# Fitting a nanobody to ribosomal protein uS8

The target is bacterial uS8, an RNA-binding protein of the small ribosomal subunit. The site lies mostly on its loops and strands, where charged side chains mix with hydrophobic ones. All structures and binding effects described here come from computation, with no experimental measurement behind them.

Target sequence: MSMDLIADMIAMINNAQEKYLEKIDTPSSKIKEEICKILKEEGYVASYKKIENYKQGLLRIYFEYGQNRERTITEIKRISKPGLRIYRTWDDLPKVYNRLGICIVSTSKGLMTDKDAKKKHLGGEIICKVW

Starting nanobody: ELQLVESGGGLVQAGGSLTVSCAASGDISRIDVLGWSRQAPGKERELVAEIQSDGTTNYADTVKGRFTISRDNAKNTLYLQMNSLKPEDTAMYYCAALVRLSKGRNAIHWGQGTQVTVSG

The two are predicted to dock like this:
């Protein structure tokens, strides 16, 4: 039975926000990098970088918080799991408000937000919800 | 510091109406979006409605046509008018303010919530 490495990273990010950590390190993978790219583009993480090592590398994710200790992420929730995959067509993607949250969807054209998937008329697997 | 205080919750009969309010005070100049979420017992918190500074609104499908979000900028108060209430609308209703920090980054302040109970 394979581990859910996406869920592991999500748990680390949620914990980091709860504790106001400045950064975390998680084992790198292509899908984790793609998730981080979307999180950065959507304003949830400050930046990220891959740190090479003798294996697949580490993914370092940086966070910033507001002047009043505002968090940028309320919660990331894993939706599709190895034991229960969740798929939706483009017109049935979870409704997420423009500025208050997104869904990350794995489509035939790669990972993207629910808004981008809807514009491109692409359905796919609902990876996680972020707000 | 920014503060959000909800009020107006209570007990209402199915089919009835109720308005909840959220007063924002303190460092309000950085507020970009105001919204409402709710959490019913044993369920996950869900976004209900949002209103942007330009007046643009968005609603969850479950409340569209029944709920109206509005903002009084002079009073820095957010409202949610809830009509045709159903027992499944029973939840703690939370006010949220999205504060823009820098390019593309967001932060959310939450209020403490106001309870809405709809009895059948």
């Amino acid at each position: 039975m394979s581990m859910d490495l996406i869920a592991d990273m999500i748990a680390m990010i949620n914990n980091a926000q709860e504790k106001y950590l400045e950064k975390i390190d998680t084992p790198s993978s292509k899908i984790k990098e793609e998730i981080c790219k979307i999180l950065k583009e959507e304003g949830y993480v400050a930046s990220y970088k891959k740190i090479e090592n003798y294996k697949q590398g580490l993914l370092r994710i940086y966070f910033e918080y507001g002047q009043n200790r505002e968090r940028t992420i309320t919660e990331i929730k894993r939706i599709s799991k190895p034991g229960l995959r969740i798929y939706r067509t483009w017109d049935d993607l979870p409704k997420v408000y423009n500025r208050l949250g997104i869904c990350i969807v794995s489509t035939s054209k790669g990972l993207m937000t629910d808004k981008d998937a809807k514009k491109k008329h692409l359905g796919g697997e609902i990876i996680c919800k972020v707000w | 510091e920014l503060q959000l205080v909800e009020s107006g919750g209570g007990l209402v009969q199915a089919g009835g109406s109720l308005t909840v309010s959220c007063a924002a005070s303190g460092d309000i100049s950085r507020i970009d979006v105001l919204g409402w979420s709710r959490q019913a017992p044993g369920k996950e918190r869900e976004l209900v409605a949002e209103i942007q500074s330009d007046g643009t609104t968005n609603y969850a499908d479950t409340v569209k046509g029944r709920f109206t979000i509005s903002r009084d900028n002079a009073k820095n108060t957010l409202y949610l008018q809830m009509n045709s209430l159903k027992p499944e609308d029973t939840a703690m209703y939370y006010c949220a303010a999205l504060v823009r920090l820098s390019k593309g980054r967001n932060a959310i302040h939450w209020g403490q919530g106001t309870q809405v109970t709809v009895s059948g």

Residues are numbered sequentially along each chain, not by an antibody scheme. In the starting model, binder Arg30, Asp32, Glu44 and Arg105 form salt bridges with target Glu70, Arg99, Lys77 and Glu64, respectively. The binder also covers target Tyr97, Leu100 and Trp131, using its framework as well as its binding loops (CDRs). Each variant is made from and compared with the reference, the best design so far.

## The surface around target Leu100 and Glu70

The first variant combines E50Y and V99K, and it ranks lower than the starting design. Binder Glu50 in CDR2 originally rests against target Tyr97 and Leu100, while Val99 in CDR3 only grazes target Glu70. The variant cannot be placed reliably on the target, and neither change can be blamed alone.

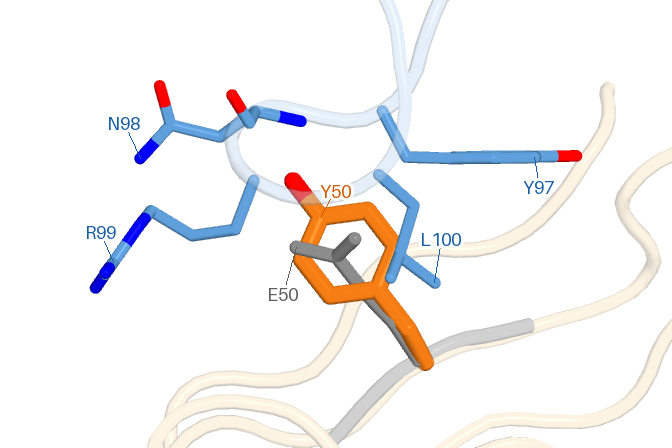
E50Y is overlaid on the reference pose near target Tyr97 to Leu100, with the old side chain gray, the new one orange and target residues blue. Each close-up shows one of several predicted models, with close polar atoms joined by dashes; some don't hold up in repeat predictions, and the text doesn't count them.

V99H alone scores below the reference. It puts a larger, polar ring where valine skims target Glu70, and the binding arrangement becomes uncertain. Together with the lysine variant, this suggests that binder position 99 may prefer a compact nonpolar residue.

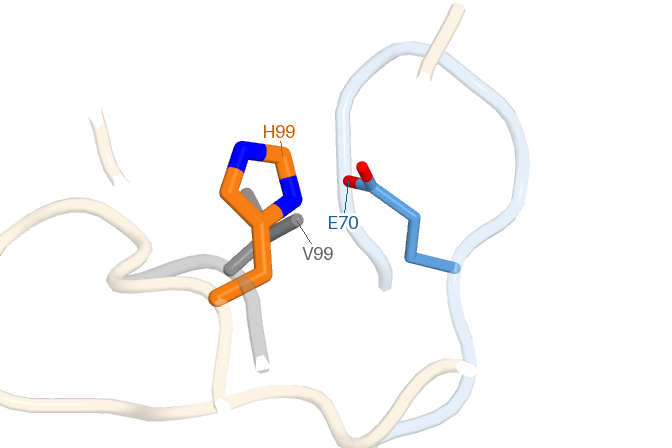
V99H is shown beside target Glu70.

With H109D, the nanobody is predicted to bind worse. Binder His109 lies just within reach of target Glu70, so an aspartate could bring like charges together, although there is no dependable model of the variant to confirm this.

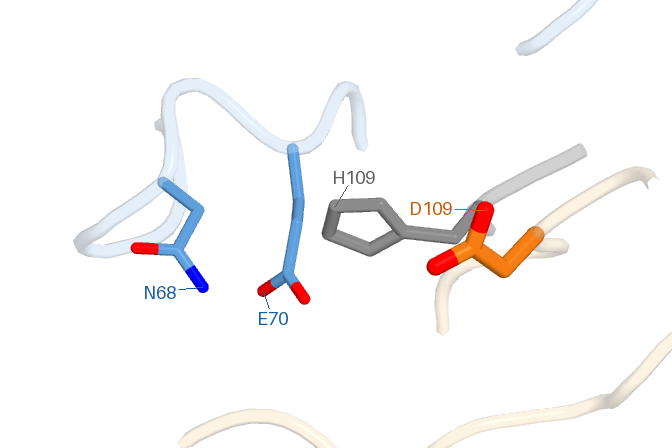
H109D is shown with target Asn68 and Glu70.

The pair G35I and Q52W ranks about level with the reference and is not kept. Binder Gly35 and Gln52 hardly reach the target, whereas Ile35 meets target Tyr97 and Trp52 meets Leu100. Binder Ser37 also gains a hydrogen bond to Tyr97. However, binder Asp32 loses its salt bridge, Val33 loses its packing, and Glu44 comes near the like charge of target Glu75. The gains and losses appear to cancel.

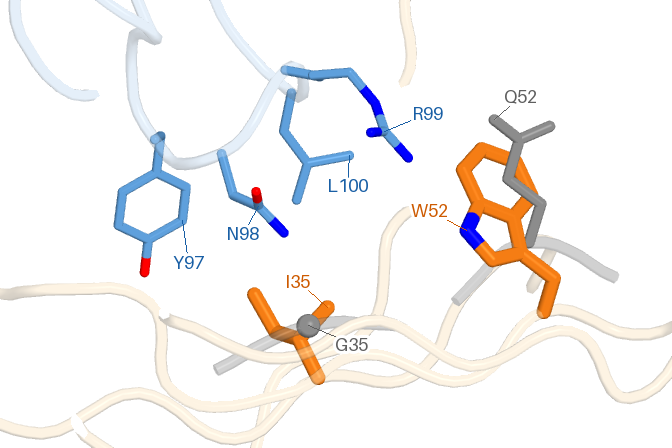
G35I and Q52W are shown against target Tyr97, Asn98, Arg99 and Leu100.

When D32L and L98I are made together, the modelled interface deteriorates. In the reference, binder Asp32 pairs with target Arg99, and Leu98 lies against target Arg99 and Leu100. The variant has no well-defined placement; the lost charge, the altered branching or both could be responsible.

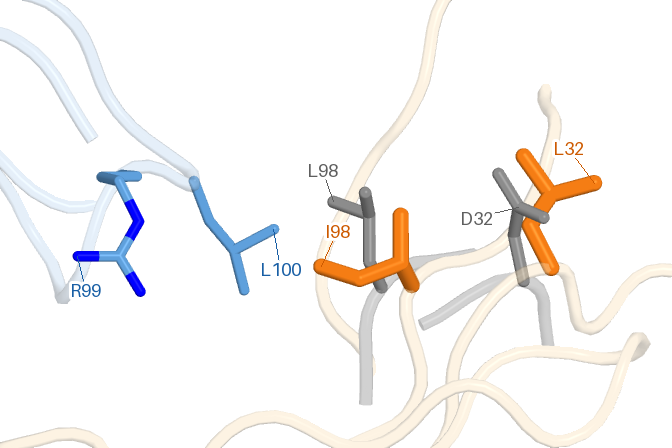
D32L and L98I are shown near target Arg99 and Leu100.

Combining D32T with L101F gives a variant that ranks lower. Threonine cannot replace the charge that faces target Arg99, and phenylalanine adds bulk where binder Leu101 touches target Gly66. The new contacts are too uncertain to separate these effects.

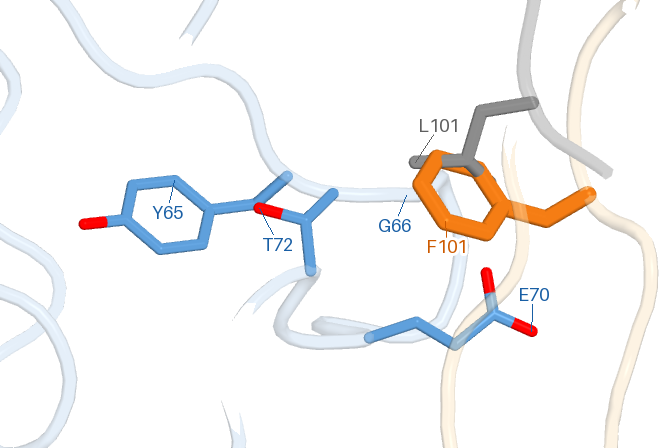
L101F is shown with target Tyr65, Gly66, Glu70 and Thr72.

The single change L98N is predicted to weaken binding. Asparagine is close to leucine in size but polar, and the variant finds no convincing fit. Nonpolar contact with target Leu100 and the carbon chain of Arg99 probably helps to seat this reference.

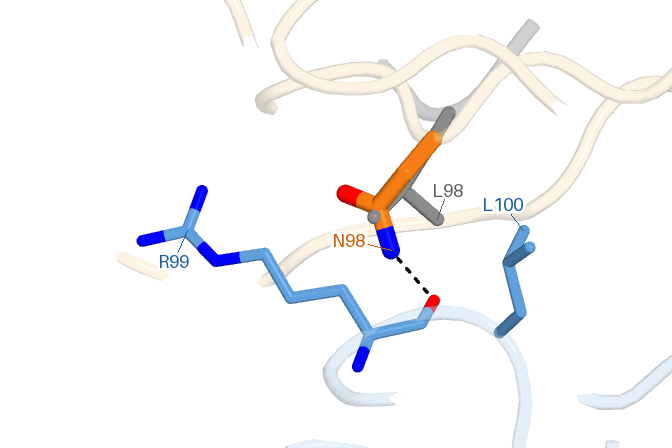
L98N is shown next to target Arg99 and Leu100.

## CDR3 and CDR2, from target Gly43 to Trp131

L101V scores about the same as the reference and is not carried forward. The shorter side chain still reaches target Gly66, and binder Ala107 picks up contact with target Thr72. The full length of leucine seems unnecessary here.

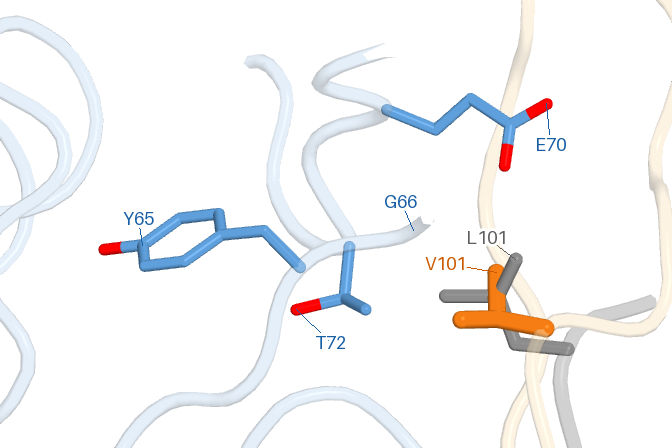
L101V is shown among target Tyr65, Gly66, Glu70 and Thr72.

With R105L, the modelled interface improves, and this variant becomes the reference. Binder Arg105 lies against target Gly43 and forms a salt bridge with Glu64. Leucine gives up the bridge but still touches both residues and adds target Val45 and Ala46. Next to it, binder Asn106 gains a backbone-to-backbone hydrogen bond with Gly43. Close nonpolar packing and backbone pairing appear to be worth more here than a charge pair, which must compete with water.

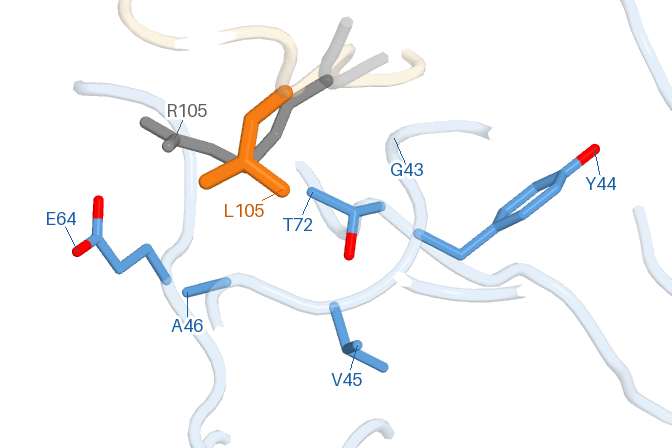
R105L is shown with target Gly43 to Ala46, Glu64 and Thr72.

Adding Q52E and I108L yields a variant that ranks higher, and both changes are kept. Binder Gln52 now rests on target Arg99, and glutamate, nearly identical in shape, adds a salt bridge to that contact. Binder position 108 trades a backbone hydrogen bond with target Arg71 for packing against Trp131, which binder Arg45 and Trp110 cease to cover. Binder Arg30 recovers its starting bridge to target Glu70, while Glu50 loses a hydrogen bond to the backbone of target Asn98. Either change could account for the gain.

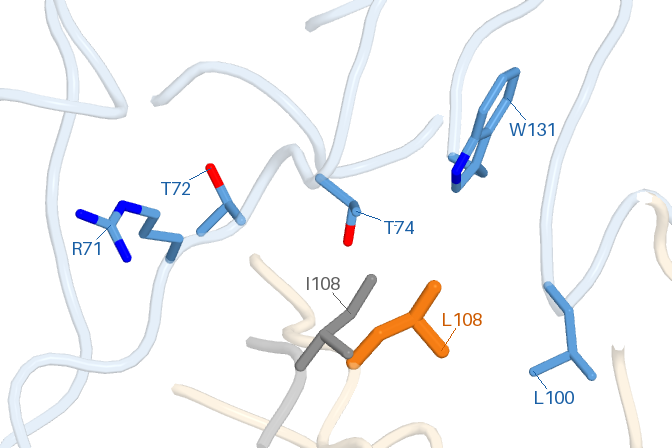
I108L is shown near target Arg71, Thr74, Leu100 and Trp131.

L105H scores far below this new reference. Binder Leu105 spans target Gly43, Val45, Ala46, Glu64 and now Thr72. Histidine hydrogen-bonds to Glu64 but keeps only the packing with Ala46 and Glu64, and the backbone bond from binder Asn106 to Gly43 disappears. Again, a polar link to Glu64 seems a poor substitute for leucine's fit.

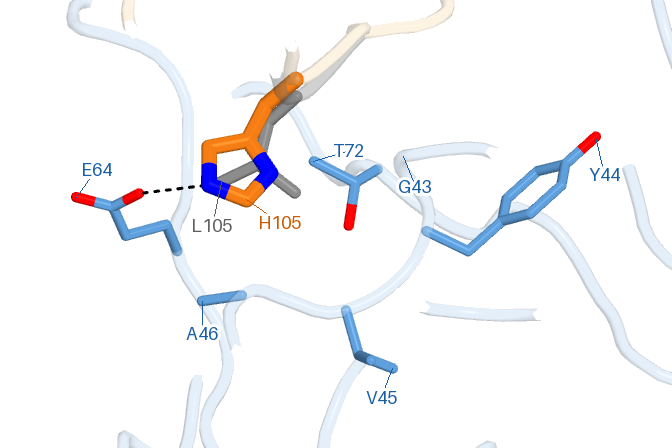
L105H is shown beside target Gly43 to Ala46, Glu64 and Thr72.

The variant carrying N106R and H109Y is predicted to bind better and becomes the reference. Binder Arg106 preserves the backbone bond to target Gly43 and also packs against that residue. Tyr109, like the histidine before it, touches and hydrogen-bonds to target Glu70, which binder Ala107 now contacts as well. Extra packing around existing hydrogen bonds may explain the result, though neither change is tested alone.

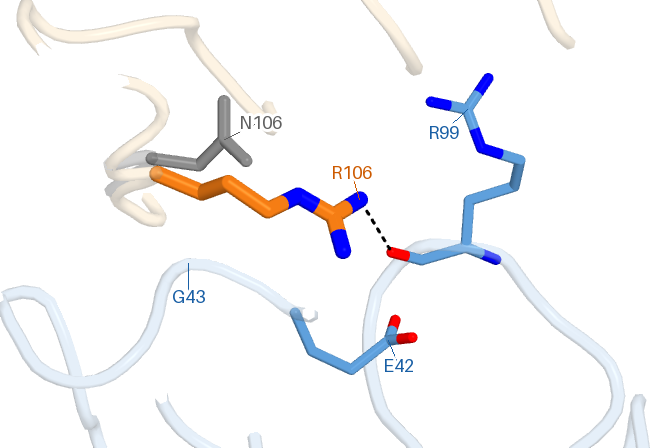
N106R is shown with target Glu42, Gly43 and Arg99.

## CDR1 and CDR3 beside target Glu70 and Glu64

R30H leaves the ranking essentially unchanged, so arginine stays. Histidine loses the salt bridge to target Glu70 and finds no lasting contact in its place. Binder Asp32 also loses its bridge and Glu44 its packing, while Arg45 gains contact with target Tyr97. The CDR1 salt bridges therefore look dispensable in this setting.

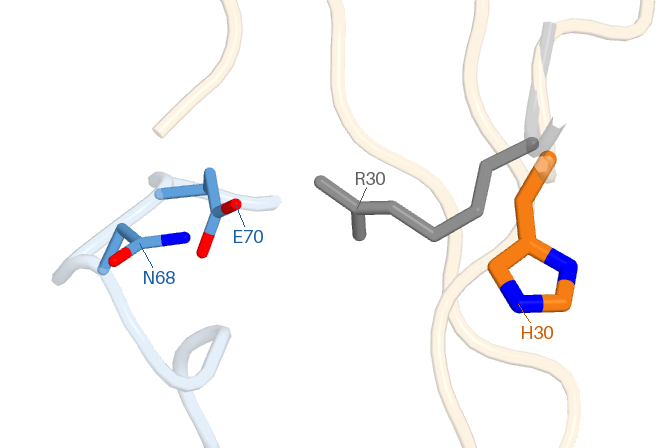
R30H is shown near target Asn68 and Glu70.

With L105I and Y109W, the modelled interface deteriorates sharply. Of leucine's contacts, binder Ile105 retains only target Ala46 and Thr72. Trp109 still lies against target Glu70 but lacks tyrosine's hydrogen bond, and binder Ala107 loses its contact there. Damage at either position could contribute.

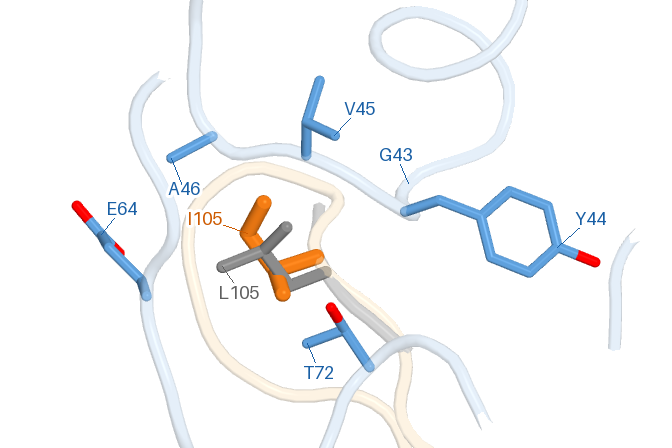
L105I is shown against target Gly43 to Ala46, Glu64 and Thr72.

L108I and Y109H, which restore the starting residues, together score on a par with the reference and are not adopted. Binder Ile108 keeps leucine's contact with target Leu100 but not Trp131, His109 holds the hydrogen bond to target Glu70, and Trp110 gains one to target Thr74. This hints, without proving, that Q52E and N106R mattered more in their respective pairs.

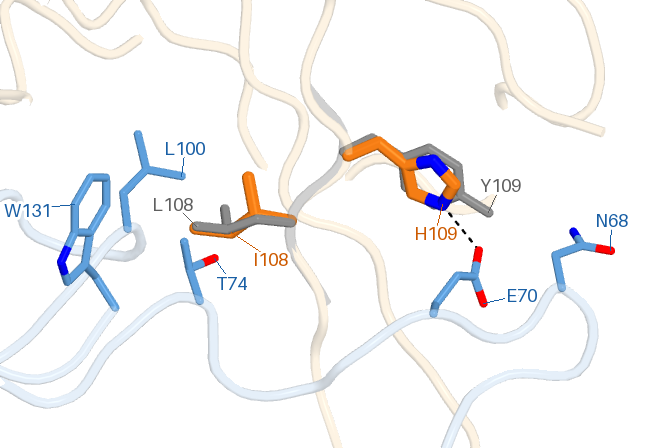
L108I and Y109H are shown with target Glu70, Thr74, Leu100 and Trp131.

A variant with E50Q and L105P ranks far lower. In the reference, binder Glu50 touches target Asn98 and hydrogen-bonds to the backbone of Arg99. Glutamine removes its charge, while proline removes Leu105's reach and constrains the CDR3 backbone. No trustworthy complex emerges to show which matters more.

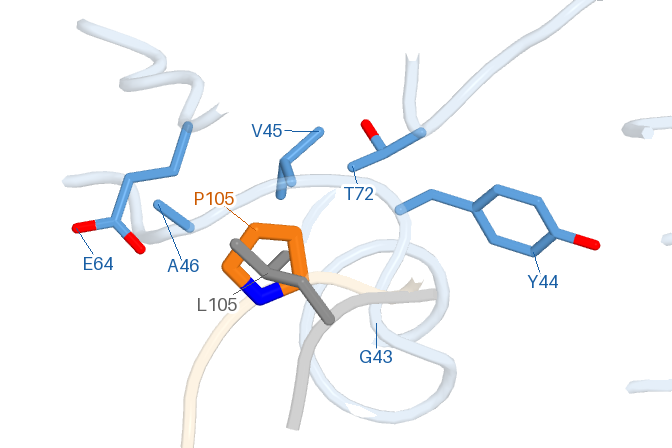
L105P is shown near target Gly43 to Ala46, Glu64 and Thr72.

K103R together with L105I is predicted to bind much worse. Binder Arg103 keeps lysine's salt bridge to target Glu64, but Ile105 touches only target Glu64 and Thr72. Binder Arg30 loses its bridge, and Glu44 and Leu101 lose packing. Both Ile105 variants give up target Gly43 and Val45, which suggests that branching next to the backbone fits poorly, although each carries another change.

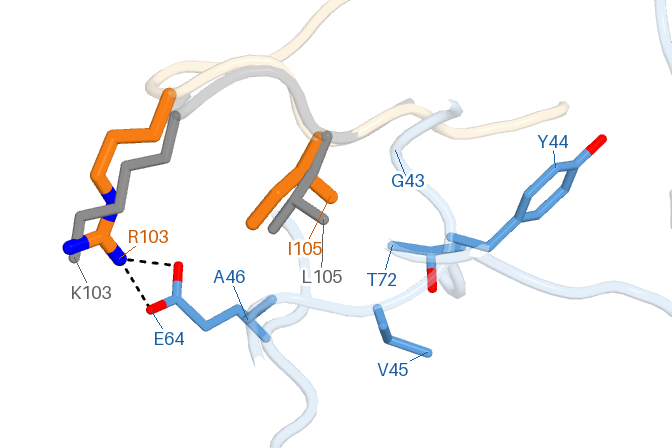
K103R and L105I are shown with target Gly43 to Ala46, Glu64 and Thr72.

The combination of S29F and R106F scores below the reference. Binder position 29 makes no consistent target contact before or after. Phe106 retains the backbone bond to target Gly43 but loses arginine's packing there. That loss may contribute, and the contacts say nothing about any cost of Phe29.

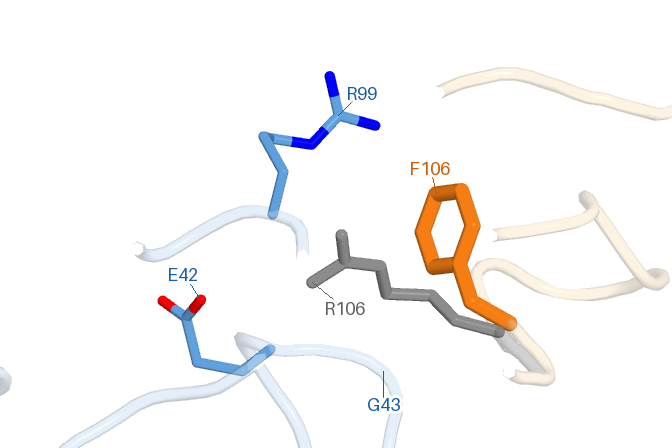
R106F is shown beside target Glu42, Gly43 and Arg99.

## The whole interface

The best design carries Q52E, R105L, N106R, I108L and H109Y. It ranks far higher than the starting nanobody, and its interface is predicted with moderate confidence.

Final nanobody: ELQLVESGGGLVQAGGSLTVSCAASGDISRIDVLGWSRQAPGKERELVAEIESDGTTNYADTVKGRFTISRDNAKNTLYLQMNSLKPEDTAMYYCAALVRLSKGLRALYWGQGTQVTVSG

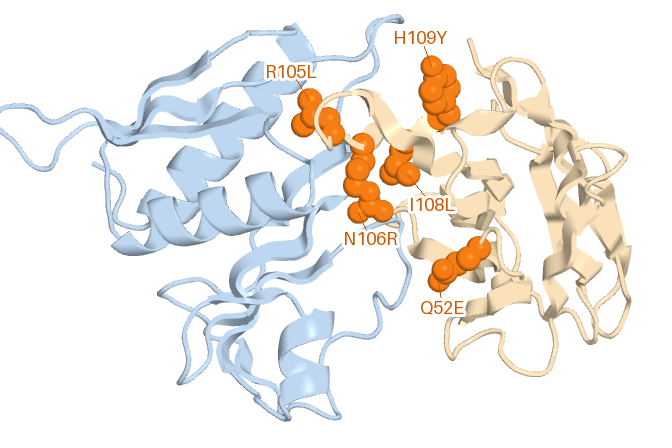
The final complex shows the target in pale blue and the binder in pale orange, with side chains that differ from the start as orange spheres.

The predictions most clearly favor leucine at binder position 105, lying across target Gly43, Val45, Ala46, Glu64 and Thr72, with binder Arg106 bonded through its backbone to Gly43. They accept leucine or valine at binder position 101, an aliphatic residue at 108 near target Leu100, and tyrosine or histidine at 109 to hydrogen-bond with target Glu70. Around these contacts, the favored design has complementary charges: binder Asp32 and Glu52 face target Arg99, binder Glu44 faces Lys77, and binder Lys103 faces Glu64.

The same predictions argue against trading Leu105 for a polar link to target Glu64 and, less directly, against isoleucine or proline there. In the starting background, they also disfavor asparagine at binder position 98, histidine at 99 and aspartate at 109. Overall, they favor a closely fitting CDR3 with matched charges around it over added bulk alone.